The target is a family 113 glycoside hydrolase from Subdoligranulum variabile, or possibly one domain of it. Its site combines an exposed beta strand with neighbouring loops and helices rich in aromatic and other nonpolar side chains.

Target sequence: MGAVDVMASSGYYPVGSIGQNLDRIEQVVRRMNKPFFFAEAGCMRVQGSAQVPNDWTLQGARDDEEQNRWYQALFAALATRPWLRGAALWDWPLDAAHDSAYSFCHAPALATIRDAWQR

Starting design, a 63-residue minibinder: MNNPWVLMDFKTKKVHILTRKSKIDKAMKLVKDKLGSEFKVLKVIDIPTPKEDLRYVTLQEIN

Co-folded model of the target and the binder:
Amino acid sequence: MGAVDVMASSGYYPVGSIGQNLDRIEQVVRRMNKPFFFAEAGCMRVQGSAQVPNDWTLQGARDDEEQNRWYQALFAALATRPWLRGAALWDWPLDAAHDSAYSFCHAPALATIRDAWQR
Amino acid sequence: MNNPWVLMDFKTKKVHILTRKSKIDKAMKLVKDKLGSEFKVLKVIDIPTPKEDLRYVTLQEIN
Repeated sequence: MGAVDVMASSGYYPVGSIGQNLDRIEQVVRRMNKPFFFAEAGCMRVQGSAQVPNDWTLQGARDDEEQNRWYQALFAALATRPWLRGAALWDWPLDAAHDSAYSFCHAPALATIRDAWQR
Repeated sequence: MNNPWVLMDFKTKKVHILTRKSKIDKAMKLVKDKLGSEFKVLKVIDIPTPKEDLRYVTLQEIN
């Protein structure tokens, strides 16, 4: 298989505005008539991160449900928008030493992701 | 060191490990040792988009 061109953007939108931003993007995607992905998306396991998922420098208490809430919102938005073909989720750790706050290899977010995939 | 992304493609029902050129060997090892052969490694080849935050992205399958 050779190379495939797709349209993409960053998908680190706040939990409350994922849908609004997708509605804006939809207008462009329909005009360009190309498949669309989030080229990267994710949320840290840090208190408050779902409000600013793009802020990789955010400090705070570990909060696994914060990450989970963000993923729940992402997949809810994706379920109603078939033009959003998928997302590249950041990140999966190369090994135990690279488990970062963004890594989604922990419950509850991993379970949410797995469930969304199996629907 | 950059971890890979996990690309979920809901149209084809495939999951891919997306990585940069410098990390291809580590991503292939991750697939081989931990994830399984149903996962494919894709290299991201960035291309500019015509406007706004949107961009064209070239994905290349590595096997």

All structures and binding outcomes here are computed predictions, not measurements. At the start, the binder's first strand pairs with the target's, through backbone hydrogen bonds from binder Val6 and Met8 to target Leu89 and Ala87. Below, residues belong to the binder unless marked as the target's.

## Variant 1

What does Leu54Trp/Tyr56His do to the starting design?

It weakens predicted binding. Leu54 rests against target Met7, and Tyr56 grazes target Val6. Tryptophan may be too bulky here, but the variant cannot be placed reliably, so the cause is uncertain.

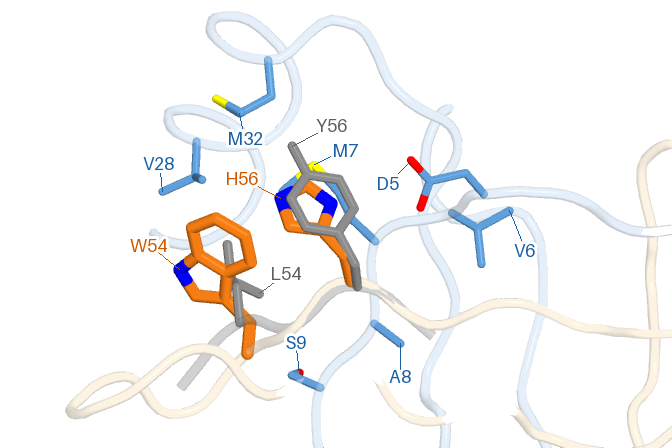
Leu54Trp/Tyr56His near target Val6 and Met7, with old side chains gray, new ones orange and target residues blue. Dashes in these pictures mark polar contacts in a single prediction; the text counts only contacts that most of the models share.

## Variant 2

How does Met1Gln/Pro4Tyr fare?

Predicted binding is about the same, so the starting design stays. Gln1 gives up methionine's contacts with target Leu94 and His98, while Tyr4 keeps the backbone bond to target Trp92. New hydrogen bonds from Asn2 to target Leu94 and His98 may compensate.

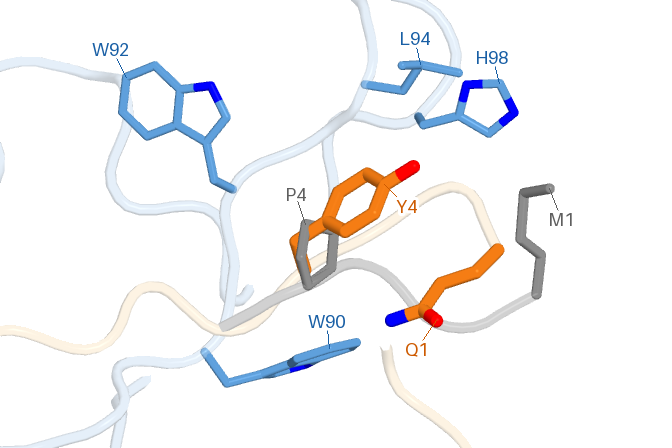
Met1Gln/Pro4Tyr beside target Trp92, Leu94 and His98.

## Variant 3

What follows from Met8Leu/Val15Ile?

Predicted binding hardly moves, and neither change is kept. Leu8 loses target Ile113 but retains the strand pairing and contacts with target Phe75, Leu89 and Trp117. Ile15, like valine, meets target Trp117, so the nonpolar surface is largely preserved.

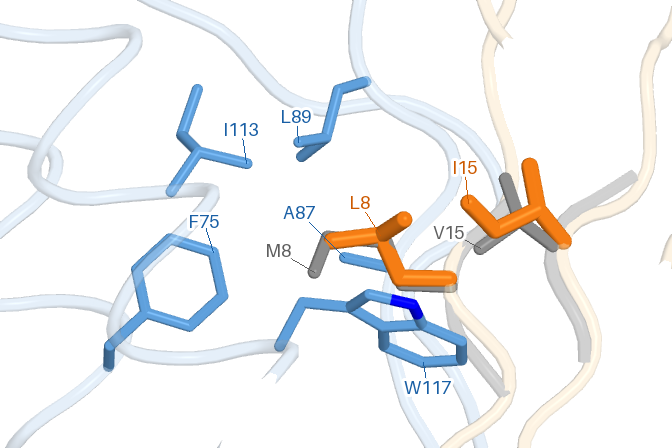
Met8Leu/Val15Ile with target Phe75, Leu89, Ile113 and Trp117.

## Variant 4

How does Phe10Met/Lys13Asp compare with the start?

Predicted binding is weaker. Phe10 nestles among target Phe75, Leu78, Ala116 and Trp117, and Lys13 hydrogen-bonds to the backbone of target Trp117. Losing the ring or the donor amine could matter, though the variant's position is uncertain.

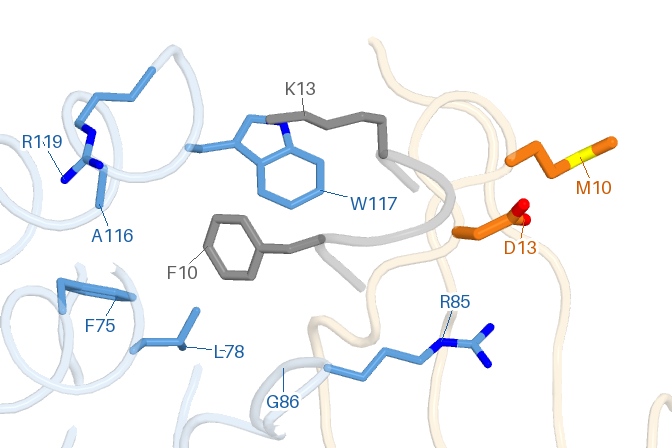
Phe10Met/Lys13Asp laid onto the earlier pose, near target Phe75, Leu78 and Trp117.

## Variant 5

What is the effect of Leu35Phe/Val57Met?

The pair is predicted to bind more weakly. Leu35, in the helix, only brushes target Trp92, and Val57 has no lasting target contact. With no dependable pose for the variant, the contacts leave this unexplained.

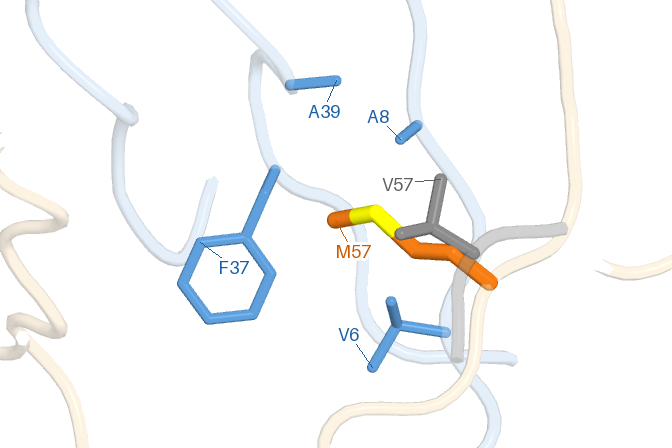
Val57Met near target Val6, Ala8, Phe37 and Ala39.

## Variant 6

Where does Lys11Arg/Leu18Phe/Val57Ile take predicted binding?

It becomes weaker. Of the original residues, only Lys11 makes a substantial contact, with target Arg85. The new complex is too uncertain to assign the loss to any one change.

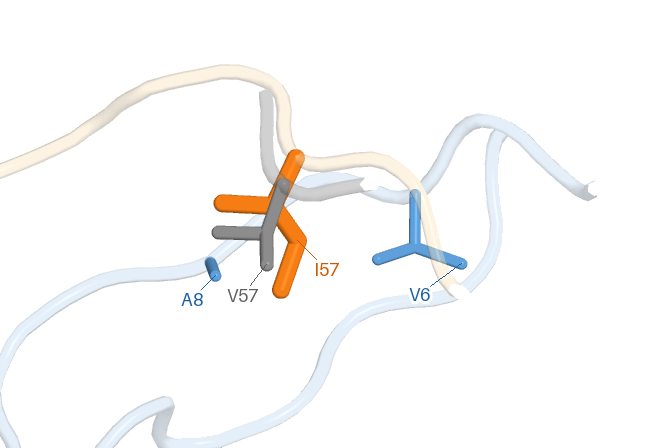
Val57Ile beside target Val6 and Ala8.

## Variant 7

What happens with Asn3Asp/Phe10Leu?

Predicted binding is much weaker. Asn3 hydrogen-bonds to target Asp91 and the backbone of target Leu94 and His98. Aspartate might repel target Asp91, and leucine might underfill the pocket around Phe10, but no reliable pose confirms either idea.

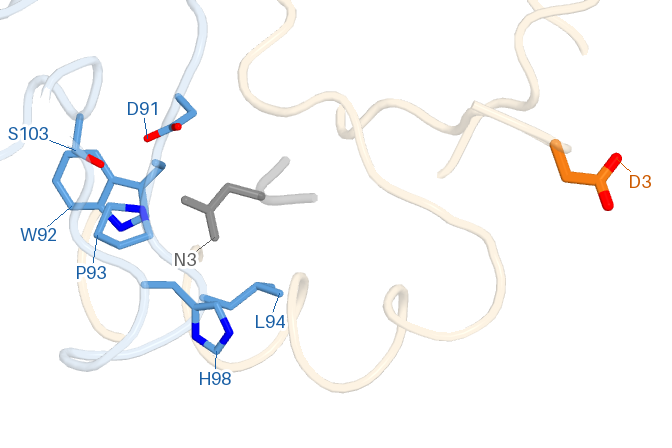
Asn3Asp laid onto the earlier pose, near target Asp91, Leu94 and His98.

## Variant 8

How does the design respond to Asn3His/Val15Tyr/Tyr56Val?

Its predicted binding weakens. Histidine may fit asparagine's hydrogen-bonding site poorly, and Tyr15 may crowd target Trp117. Both are inferences from the old contacts, since the new placement is unresolved.

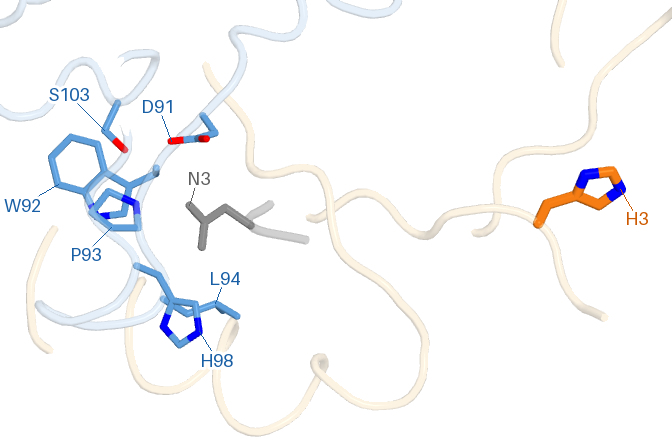
Asn3His laid onto the earlier pose, beside target Asp91, Trp92 and Pro93.

## Variant 9

What comes of Met8Phe/Lys26Asp?

Predicted binding is stronger, making this the best design so far. Phe8 keeps the strand pairing and trades target Phe75 for target Phe104, while Asp26 drops lysine's contact with target Leu94. Elsewhere, Asp53 gains a salt bridge to target Arg24. The ring plausibly suits its nonpolar surroundings, but neither change is tested alone.

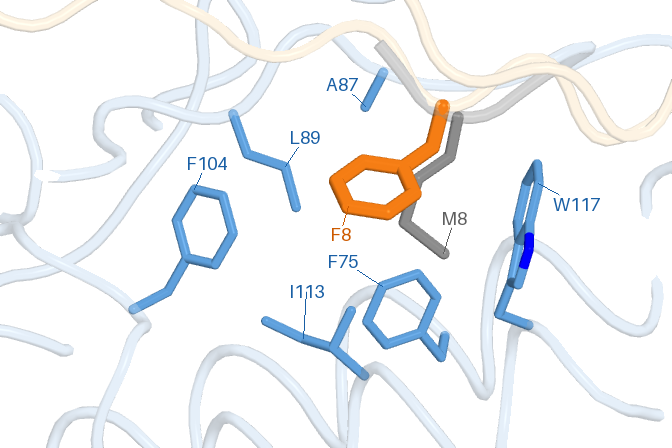
Met8Phe among target Leu89, Phe104, Ile113 and Trp117.

## Variant 10

What does adding Asn2Trp/Gly36Glu to that design do?

Predicted binding becomes much stronger, and both changes are carried forward. Where Asn2 only skims target Leu94, Trp2 lies against target His98. Glu36 forms a salt bridge with target Arg114, where glycine offers no steady contact. The binder also shifts: Trp5 gains a hydrogen bond to the backbone of target Ala39, and Pro4 loses its backbone bond to target Trp92. Either side chain, or the new seating, could contribute.

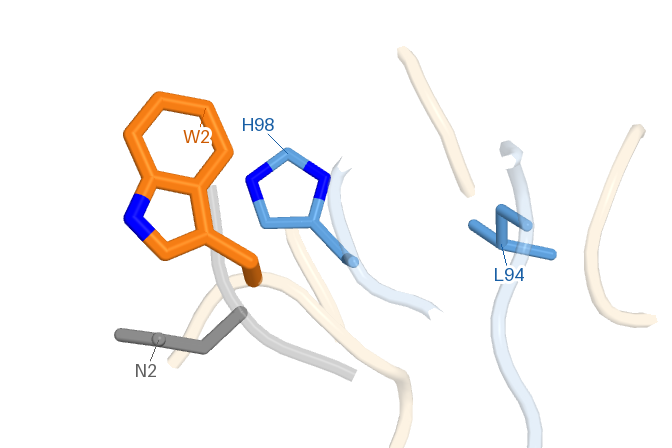
Asn2Trp beside target Leu94 and His98.

## Variant 11

How does Leu7Ile/Phe8Arg/Lys14Arg compare with variant 10?

It has much weaker predicted binding. Ile7 keeps leucine's contacts, and position 14 has little to lose. Arg8 hydrogen-bonds to the backbone of target Trp117 but abandons target Ala87, Leu89 and Trp92, suggesting that a charge fits this nonpolar patch badly.

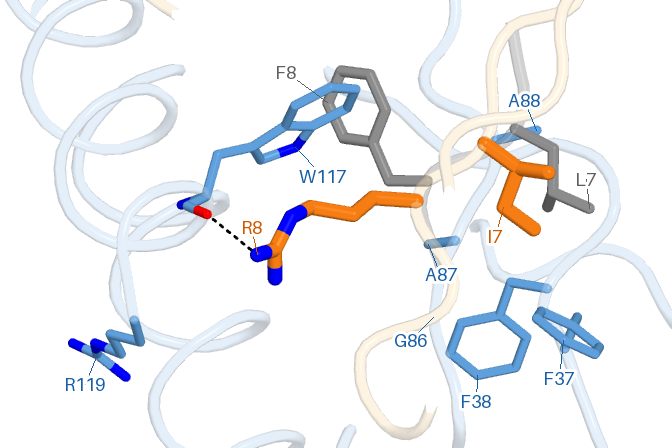
Leu7Ile/Phe8Arg with target Phe37, Ala87 and Trp117.

## Variant 12

What results from Trp5Tyr/Glu61His?

Binding is predicted to be weaker. Tyr5 preserves the contacts with target Ala39 and Ala88, while His61 touches target Trp117 without glutamate's hydrogen bond. Lys34 also lets go of target Cys105, and these losses may add up.

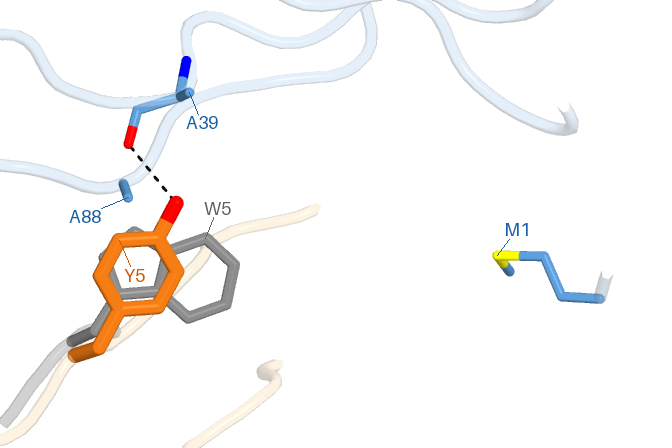
Trp5Tyr near target Ala39 and Ala88.

## Variant 13

How does Asp9Glu/Lys13Pro/Leu35Tyr turn out?

Predicted binding weakens sharply. Beforehand, Asp9 forms a salt bridge with target Arg85, and Lys13 and Leu35 lean on target Trp117. None of the replacements holds a steady contact, and the binder moves, separating Trp2 from target His98. Proline may distort the binder's second strand.

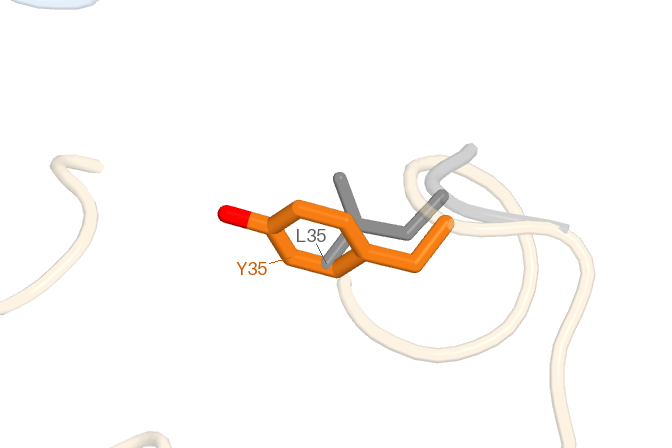
Leu35Tyr with the old binder laid onto the new pose and no target residue close enough to draw.

## Variant 14

Does Phe8Gln/Lys11Glu/Glu36Gly alter predicted binding?

It stays roughly level, and variant 10 remains the best design so far. Gln8 keeps the backbone bond to target Ala87 but loses target Leu89 and Trp92. Gly36 exchanges the salt bridge to target Arg114 for a backbone hydrogen bond to target Gln118. A new salt bridge from Glu11 to target Arg85 may offset the losses.

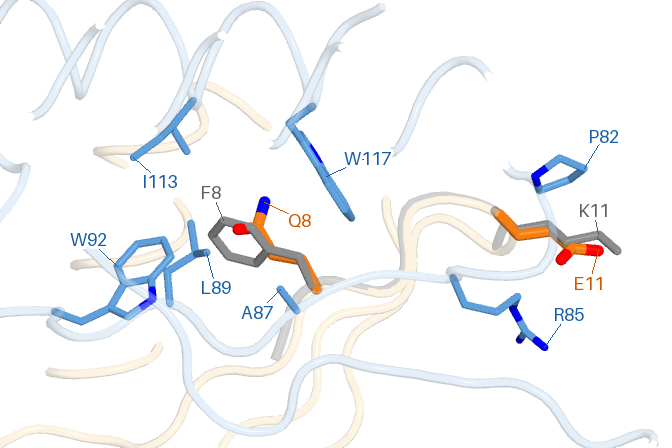
Phe8Gln/Lys11Glu with target Arg85, Ala87 and Trp117.

## Variant 15

What does Trp5Leu/Phe10Tyr/Phe39Ile bring?

The result is much weaker predicted binding. Leu5 lacks tryptophan's hydrogen bond to target Ala39, and Ile39 loses phenylalanine's contact with target Trp117. Tyr10 occupies the same nonpolar pocket as Phe10, where its hydroxyl may be costly to bury.

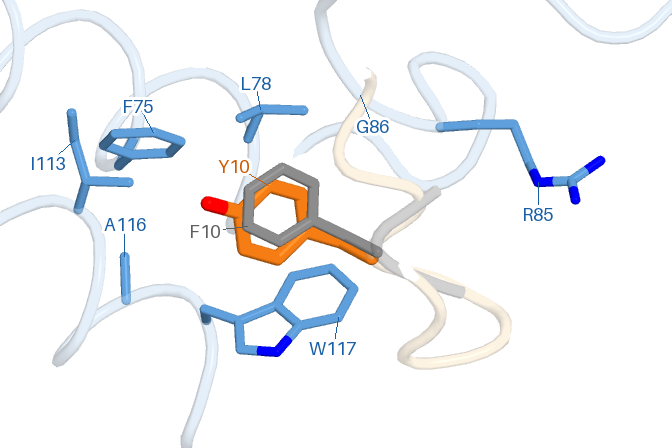
Phe10Tyr among target Phe75, Leu78, Ala116 and Trp117.

## Variant 16

How does Leu7Gln/Lys11Tyr/Lys34His perform?

Predicted binding is far weaker. Gln7 loses target Ala87 and puts a polar group beside target Phe37, a possible mismatch. His34 lacks lysine's hydrogen bond to the backbone of target Cys105, while Tyr11 still touches target Arg85.

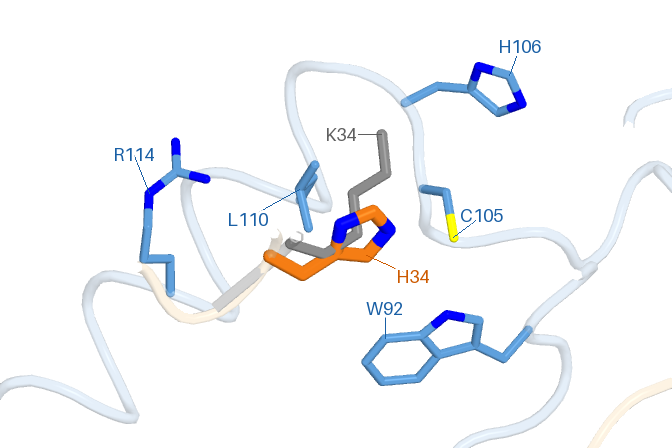
Lys34His near target Trp92, Cys105 and Leu110.

## Variant 17

What is the outcome of Trp2Asn/Phe8Leu?

Predicted binding weakens greatly. Asn2 loses tryptophan's contact with target His98, Leu8 trades target Trp92 for target Phe75, and the binder shifts. Since variants 3 and 14 tolerate leucine or glutamine at position 8, losing Trp2 seems the likelier cause, although it is not isolated.

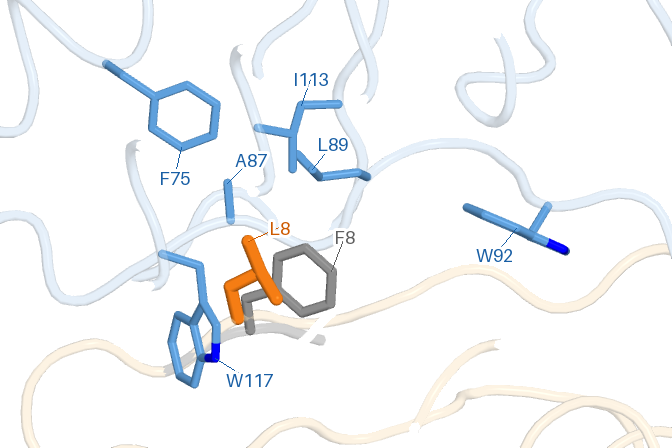
Phe8Leu with target Phe75, Leu89, Trp92 and Trp117.

## Variant 18

Where does Phe8Tyr/Asp9Ser/Leu30Ile lead?

It leads to much weaker predicted binding. Tyr8 and Ile30 retain their predecessors' contacts, but Ser9 loses the salt bridge and only grazes target Phe37 and Arg85. Pro4 and Val6 also part from target Trp92, so the cost may be spread along the strand.

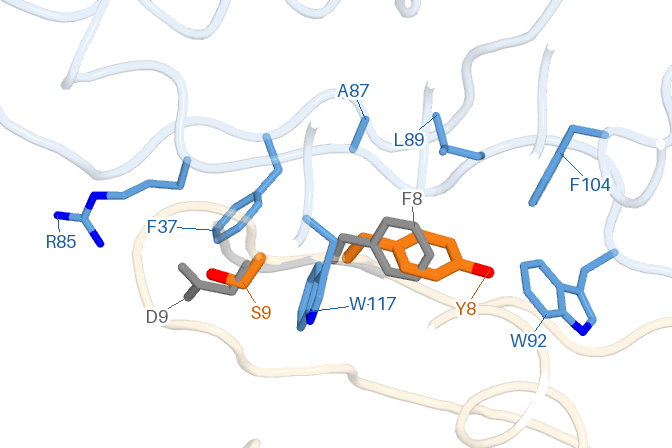
Phe8Tyr/Asp9Ser near target Phe37, Arg85, Trp92 and Phe104.

## Variant 19

How does Asp9Asn/Lys11Arg/Glu61Arg compare with variant 10?

Predicted binding is stronger, and the changes are kept. Asn9 gives up the salt bridge but stays against target Phe37. Whereas Lys11 simply touches target Arg85, Arg11 also hydrogen-bonds to the backbone of target Leu78, Arg81, Pro82 and Leu84, as its branched donor group allows. Arg61 replaces glutamate's hydrogen bond to target Trp117 with one to that residue's backbone. Arg11 plausibly helps, but it comes with other changes both here and in variant 6, where predicted binding is weaker.

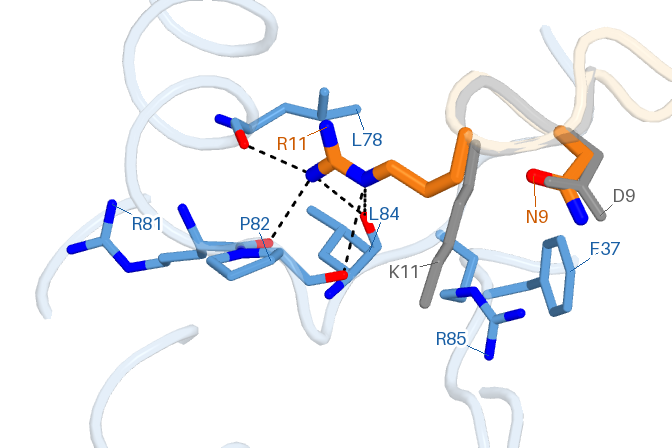
Asp9Asn/Lys11Arg with target Phe37, Leu78, Arg81, Pro82, Leu84 and Arg85.

## The resulting design

Variant 19 is the best overall, with a confidently modelled interface and much stronger predicted binding than the start. It carries Asn2Trp/Met8Phe/Asp9Asn/Lys11Arg/Lys26Asp/Gly36Glu/Glu61Arg.

Final sequence: MWNPWVLFNFRTKKVHILTRKSKIDDAMKLVKDKLESEFKVLKVIDIPTPKEDLRYVTLQRIN

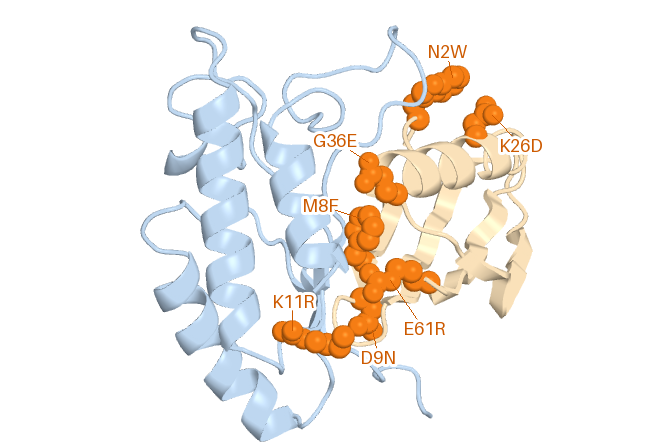
The final complex, with the target pale blue, the binder pale orange and side chains that differ from the start as orange spheres.

## What this target wants

The predictions favor a binder strand paired with target Ala87 and Leu89, carrying nonpolar side chains at positions 6 to 8 and followed by Phe10 in the pocket lined by target Phe75, Leu78 and Trp117. Position 8 has some latitude, with phenylalanine in the best design. At one end of the strand, the predictions favor aromatic Trp2 against target His98 and hydrogen-bonding Asn3 beside target Asp91. At the other, they favor Asn9 against target Phe37 together with Arg11 donating hydrogen bonds to the target's backbone.

Around this core, the favored design has hydrogen bonds from Trp5 and Lys34, and surrounds target Trp117 with nonpolar Val15, Leu35 and Phe39 and hydrogen-bonding Lys13 and Arg61. The salt bridges at positions 9 and 36 appear replaceable.

Because every variant combines changes, the cautions are inferences. The predictions argue against replacing Trp2, Asn3, Trp5 or Phe10, and against a polar residue at position 7, arginine at 8, or proline or aspartate at 13.